Biochemist: The target is a cytochrome c from Siphonobacter, one of a family of heme proteins that carry electrons. Here is its sequence, possibly just one domain of the protein: MNKTLLPLLGLVAALFVGTDASAQSKTDPPAEIKALLEKNICLTCHKVNERLVGPAYTDVAKKKYKPEQIVELIYKPKPSNWPGYPPMAPMTQVPKEDAMKIAKWIVSLNAPAKKK
The binder is a 66-residue minibinder, and its starting sequence is: SNEAERRELLRLILAARIVAGAFEDNPEYKTPSHVKAFKDFIEEVKSKFEDPEEGERFAEEMLSYL

Folding the sequences together gives this model.
């Protein structure tokens, strides 16, 4: 039953085999990063592309922080950087390894997609 | 949907409690700009409650941290 629908779609899919899996939304974090954001309660106040309680992660990326600076701001926020927002609580419970992975991902949102 | 609206309200309530705790733990955060942003946020969250009396109690509790 379902097999009769695949021949035509398979032809189209074959045309894209050499293009890689870049169809994934640029704004979706990788699965590991999404898990870290959820584990550390980051998505309670943040979205990737739009304001929620705090700034969008893409707006944070536009500040061109280094990853180490973002890690520092996770632990010791500077609310004066974002005067139109409520202050961010210091997130002292976030493991340093998690914070660094999240920070590197945030920085990557400002770079063009890299191809190899 | 009504389920999506409920989930969003619960997220915003949690966010409000986190910010209120930030003010309580860091009194230097209570600048006019940040206090205003928090009040505006609390008013927005209050407006999302189905029960206005519950929304009012929520807002009173959150603002008590200022």
């Amino acid at each position: 039953m379902n097999k009769t629908l695949l021949p035509l779609l398979g032809l189209v899919a074959a045309l894209f085999v050499g293009t890689d899996a870049s169809a994934q939304s640029k704004t979706d974090p990788p699965a590991e990063i999404k898990a870290l954001l959820e584990k550390n309660i980051c998505l309670t106040c943040h979205k990737v592309n739009e304001r929620l309680v705090g700034p969008a992660y893409t707006d944070v990326a536009k500040k061109k922080y280094k990853p180490e600076q973002i890690v520092e701001l996770i632990y010791k926020p500077k609310p004066s950087n974002w005067p139109g927002y409520p202050p961010m609580a210091p997130m002292t419970q976030v493991p340093k390894e998690d914070a660094m992975k999240i920070a590197k991902w945030i920085v990557s949102l400002n770079a063009p997609a890299k191809k190899k | 949907s009504n389920e999506a609206e409920r989930r969003e309200l619960l997220r915003l309530i949690l966010a409000a409690r986190i910010v209120a705790g930030a003010f309580e733990d860091n009194p230097e955060y209570k600048t006019p700009s940040h206090v205003k942003a928090f009040k505006d946020f609390i008013e927005e969250v209050k407006s999302k409650f189905e029960d206005p009396e519950e929304g009012e109690r929520f807002a009173e509790e959150m603002l008590s941290y200022l």
Where does the binder sit?

Structural biologist: Mostly against a proline-rich loop of the target, Pro77 to Pro90, which also offers Trp82 and Tyr85. A second patch lies around the target's Thr44 and Val53. On the binder, helix 1 supplies Arg11, Leu14, Val19, Ala22 and Phe23. Asn26 and Tyr29 follow in a loop, and helix 2 adds His34, Ala37 and Phe41. His34 also hydrogen-bonds to the backbone of the target's Pro79. Structures and verdicts alike are computed, not measured: each label rests on how the interface of a predicted structure scores. Whether any of these designs really binds is unknown.

Biochemist: Trial 1 is Phe38Lys, in the binder's helix 2. How does it fare?

Structural biologist: It is predicted to be severely damaging, so the starting design remains the best design so far. Phe38 makes only slight contact with the target's Pro86. With Lys38, the model can't place the binder with confidence, leaving no new contacts to read. A charged chain may simply be a poor substitute for an aromatic one here.

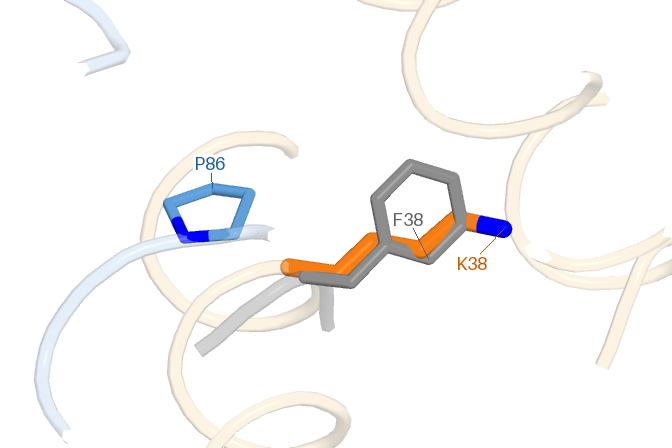
Phe38Lys, with the old side chain in gray, the new one in orange and the target's Pro86 in blue. Only one of the repeated predictions is pictured each time, with dashes for its possible hydrogen bonds; the discussion ignores those that don't recur across predictions.

Biochemist: Trial 2 turns to His34, also in helix 2, with His34Tyr.

Structural biologist: Severely damaging, by prediction, and not kept. His34 hydrogen-bonds to the backbone of the target's Pro79 and rests against Pro79 and Pro87. Tyr34 yields no reliable placement, perhaps because the larger ring fits poorly where histidine sat.

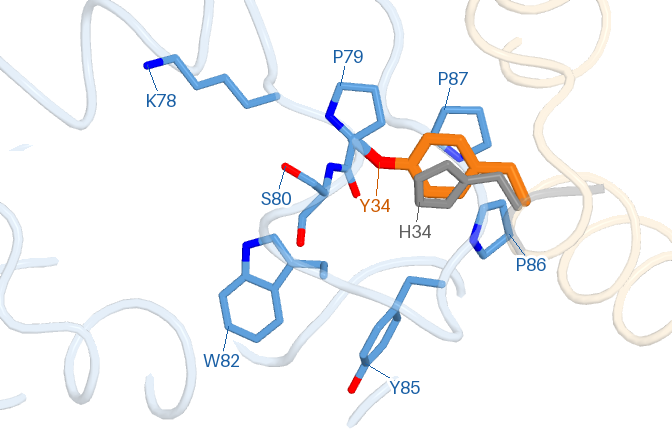
His34Tyr beside the target's Pro79, Trp82, Tyr85 and Pro87.

Biochemist: Trial 3 pairs Ala4Glu, in helix 1, with His34Lys.

Structural biologist: Together they are predicted to be advantageous, and both are carried forward. Residue 4 has no steady target contact before or after. Lys34 keeps the hydrogen bond to the backbone of Pro79 and adds others to the backbones of Trp82 and Tyr85, while packing against Pro79, Pro86 and Pro87. The likely reason is lysine's long, polar chain, though the pair was never split, so Glu4 may contribute. Ala15 of the binder also now touches the target's Thr44.

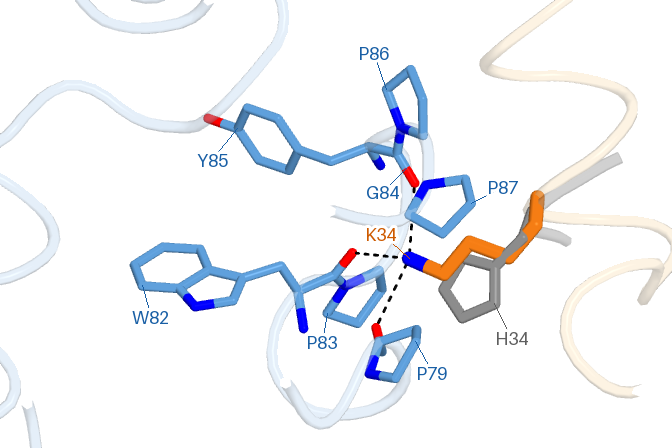
His34Lys beside the target's Pro79, Trp82, Tyr85, Pro86 and Pro87.

Biochemist: Trial 4 combines Val19Phe, in helix 1, with Asn26Ile, in the loop after it.

Structural biologist: This pair is predicted to be severely damaging and is dropped. Val19 packs against the target's Pro86 and Pro87, and Asn26 lightly touches Pro90. Neither new side chain can be placed confidently. Phenylalanine's extra bulk is one possible cause, but the trial can't separate the two replacements.

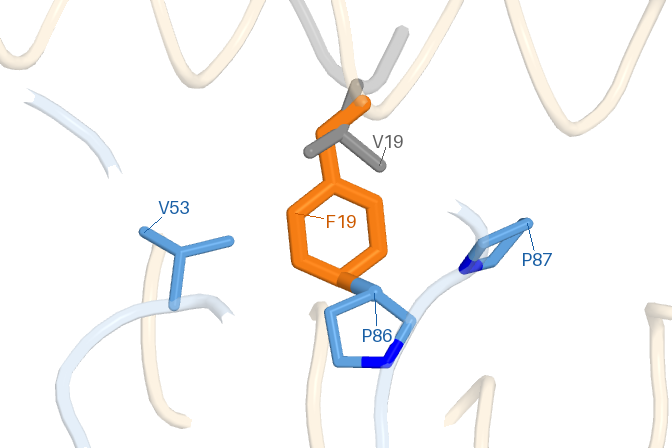
Val19Phe, from the trial that also carries Asn26Ile, beside the target's Val53, Pro86 and Pro87.

Biochemist: Trial 5 is Phe23Arg, near the end of helix 1.

Structural biologist: Again the prediction is severely damaging, and phenylalanine stays. Phe23 lies against the target's Pro87, a greasy contact between ring and proline. With Arg23 the binder has no dependable position, plausibly because a charged chain replaces an aromatic one.

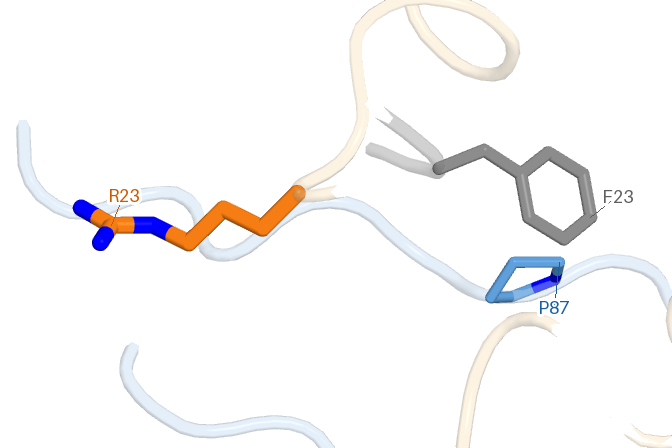
Phe23Arg, with the variant laid onto the earlier design's pose, beside the target's Pro87.

Biochemist: Trial 6 makes two replacements in helix 1, Leu14Tyr and Ile18Val.

Structural biologist: The pair is predicted to be severely damaging and goes no further. Tyr14 still packs against the target's Thr44, as Leu14 does. Val18 loses the light contacts Ile18 makes with Ile41, Thr44 and Ala89. Valine's shorter chain could explain that loss, but how much each replacement costs is unresolved.

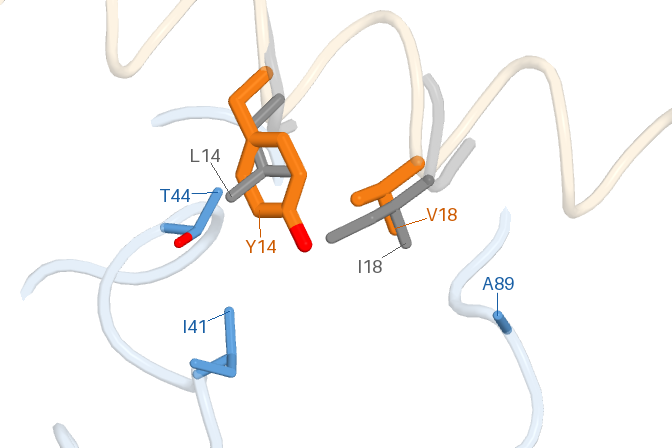
Leu14Tyr and Ile18Val beside the target's Ile41, Thr44 and Ala89.

Biochemist: Trial 7 is Phe41Trp, toward the far end of helix 2.

Structural biologist: It is predicted to be damaging, though less drastically, and Phe41 is retained. Both the old ring and the new one pack against the target's Val53. The contacts therefore don't explain the loss.

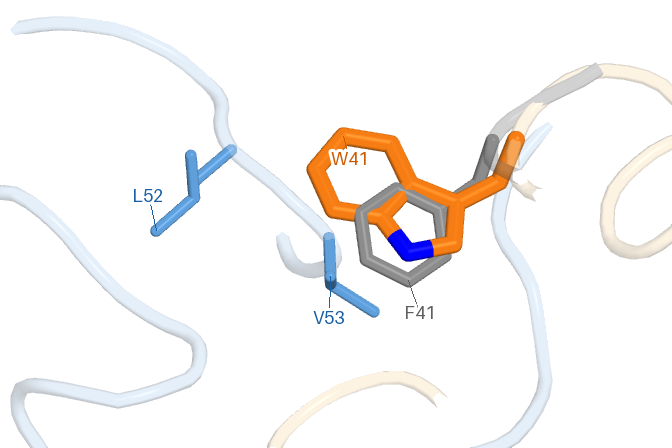
Phe41Trp beside the target's Leu52 and Val53.

Biochemist: Trial 8 is Ala15Ser in helix 1, a small change.

Structural biologist: Small, yet predicted to be damaging, so alanine stays. Ala15 packs against the target's Thr44. Ser15 instead hydrogen-bonds to Thr44's backbone and packs on Val53, while the binder's Glu8 gains a salt bridge to the target's Lys47. On paper that looks richer, and the contacts offer no reason for the decline.

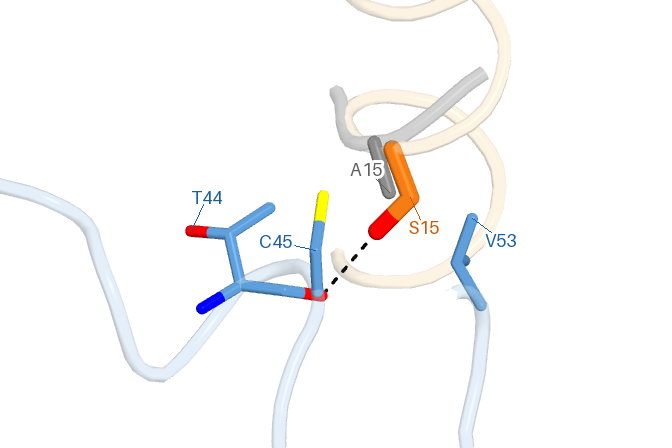
Ala15Ser beside the target's Thr44, Cys45 and Val53.

Biochemist: Trial 9 joins Arg11His, in helix 1, to Phe38Ile, in helix 2.

Structural biologist: Severely damaging is the prediction, and neither is kept. Arg11 packs against the target's Thr44, and Phe38 only grazes Pro86. Once both are replaced, confidence in the placement disappears. Phe38Lys also failed in the predictions, which hints that residue 38 matters more than its slight contact suggests, but Arg11His could be responsible here.

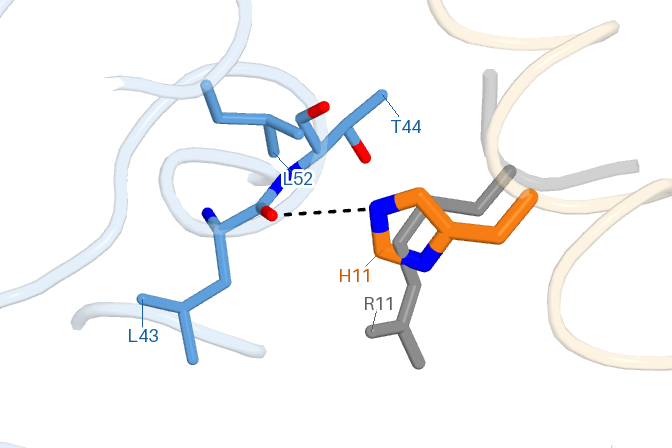
Arg11His, from the trial that also carries Phe38Ile, beside the target's Leu43, Thr44 and Leu52.

Biochemist: Trial 10 is Ser33Glu, in helix 2, next to Lys34.

Structural biologist: This one is predicted to be advantageous and becomes part of the best design so far. Ser33 has no steady contact with the target. Glu33 packs against Pro83 and hydrogen-bonds to the backbone of Gly84, although Lys34 gives up its packing on Pro86. The gain probably comes from a longer, acidic chain reaching a stretch that serine doesn't.

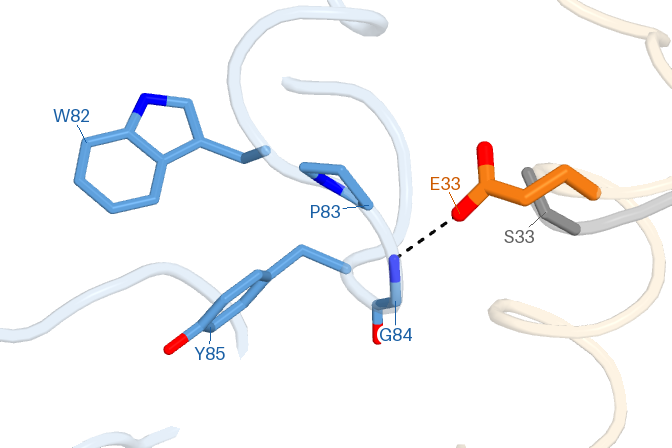
Ser33Glu beside the target's Trp82, Pro83, Gly84 and Tyr85.

Biochemist: Trial 11 returns to residue 18 with a larger side chain, Ile18Tyr.

Structural biologist: It is predicted to be damaging, and isoleucine remains. Ile18 lightly touches the target's Ile41, Thr44 and Ala89. Tyr18 packs more firmly on Ile41 and Thr44 but loses Ala89. More contact doesn't help here; the bulk of tyrosine may strain the fit.

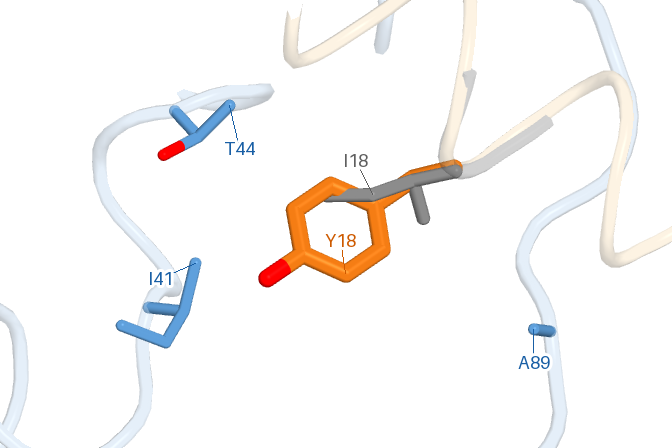
Ile18Tyr beside the target's Ile41, Thr44 and Ala89.

Biochemist: Trial 12 tests residue 19 by itself, with Val19Tyr.

Structural biologist: The prediction is severely damaging, so valine holds its place. Val19's packing on the target's Pro86 and Pro87 gives way to a model with no trustworthy placement. Since Val19Phe also sits in a failed pair, a large ring looks too bulky for this spot.

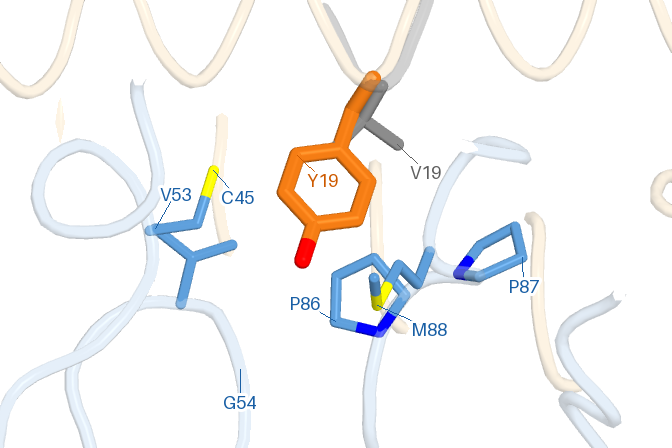
Val19Tyr beside the target's Val53, Pro86, Pro87 and Met88.

Biochemist: Trial 13 shortens the acid at residue 33, with Glu33Asp.

Structural biologist: That is predicted to be advantageous, and Asp33 is carried forward. It keeps the same contacts as Glu33: packing on the target's Pro83 and a hydrogen bond to Gly84's backbone. The negative charge is unchanged and the chain is shorter, but the contacts don't show why that should be better.

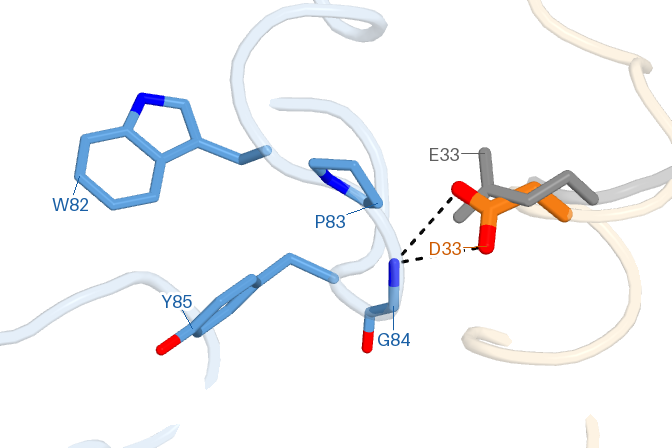
Glu33Asp beside the target's Trp82, Pro83, Gly84 and Tyr85.

Biochemist: Trial 14 pairs Val19Thr with Lys34Gln.

Structural biologist: Together they are predicted to be severely damaging and are discarded. Thr19 keeps Pro87 but loses Pro86. Gln34 keeps its hydrogen bond to Pro79's backbone and its packing there, but loses the bonds to Trp82 and Tyr85 and the contact with Pro87. Ala15 regains contact with Thr44, which evidently doesn't compensate. Glutamine's shorter, uncharged chain may reach less, though the blame can't be divided.

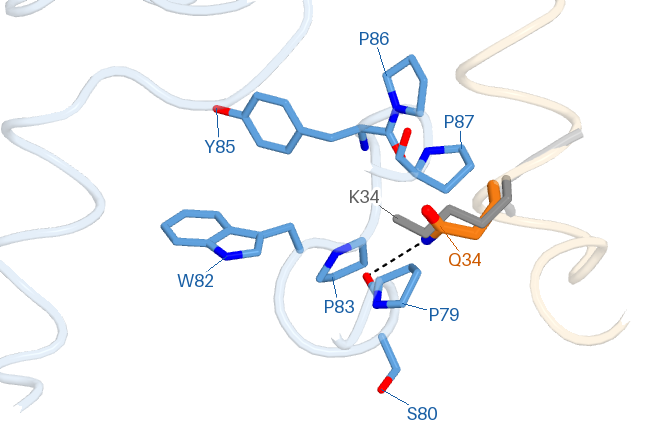
Lys34Gln, from the trial that also carries Val19Thr, beside the target's Pro79, Trp82, Tyr85 and Pro87.

Biochemist: Trial 15 is Phe23Tyr, which keeps the ring and adds a hydroxyl.

Structural biologist: Even so, it is predicted to be damaging, and Phe23 stays. Both side chains pack against the target's Pro87, so the listed contacts don't account for the difference. The added polar group is the obvious suspect, no more than that.

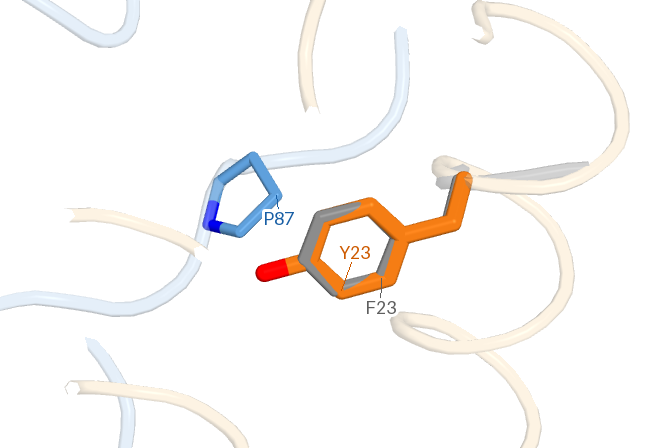
Phe23Tyr beside the target's Pro87.

Biochemist: Trial 16 is Leu12Ser, in helix 1 beside Arg11.

Structural biologist: It is predicted to be advantageous and joins the best design so far. Leu12 only brushes the target's Leu52 and Val53, and Ser12 has no steady contact at all. The visible change is next door: Arg11 now hydrogen-bonds to Thr44's backbone and no longer sits close to the like-charged Lys47 of the target. Those shifts may explain the gain.

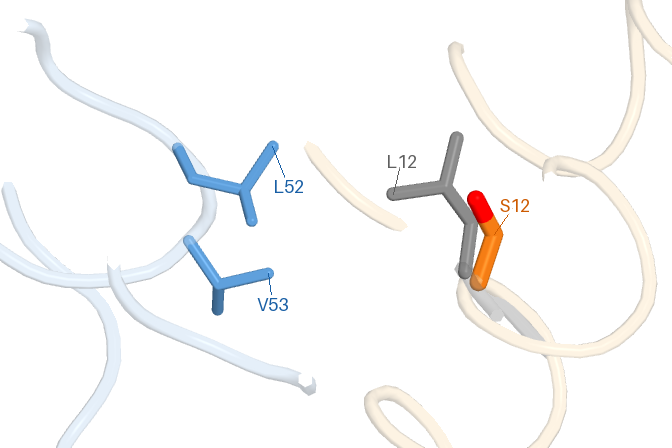
Leu12Ser beside the target's Leu52 and Val53.

Biochemist: Which design comes out on top overall?

Structural biologist: The one carrying Ala4Glu, Leu12Ser, Ser33Asp and His34Lys. It is predicted to be far better than the start, with a confidently modelled interface. Its sequence is: SNEEERRELLRSILAARIVAGAFEDNPEYKTPDKVKAFKDFIEEVKSKFEDPEEGERFAEEMLSYL

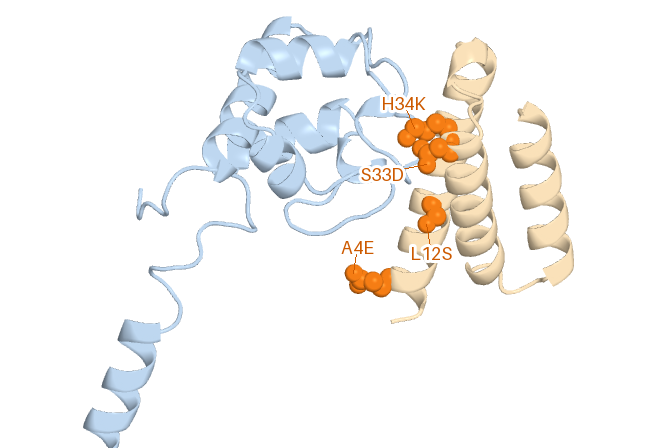
The whole final complex, with the target in pale blue, the binder in pale orange and the side chains that differ from the start as orange spheres.

Biochemist: So what does this target want from a binder?

Structural biologist: The predictions favor a compact, greasy surface against the proline-rich loop, with polar side chains reaching its backbone. At residue 19 they favor valine; tyrosine fails alone, while phenylalanine and threonine fail only in pairs. Residue 23 wants phenylalanine, as neither arginine nor tyrosine serves. Phe41 is preferred to tryptophan, and Phe38 is best left alone, although isoleucine was only tried alongside another change.

For the backbone, an acid at residue 33 is favored, aspartate over glutamate, to meet Gly84. Lysine at 34 suits Pro79, Trp82 and Tyr85, with the caveat that it arrived together with Glu4. Tyrosine there is best avoided, and glutamine is doubtful.

Around Thr44, the predictions favor keeping Arg11, Leu14, Ala15 and Ile18, though the evidence on 11 and 14 comes only from paired replacements. Serine at 12 is welcome. The broader caution is that added bulk or extra contacts don't guarantee a better prediction: Ile18Tyr and Ala15Ser both gain contacts and still lose ground.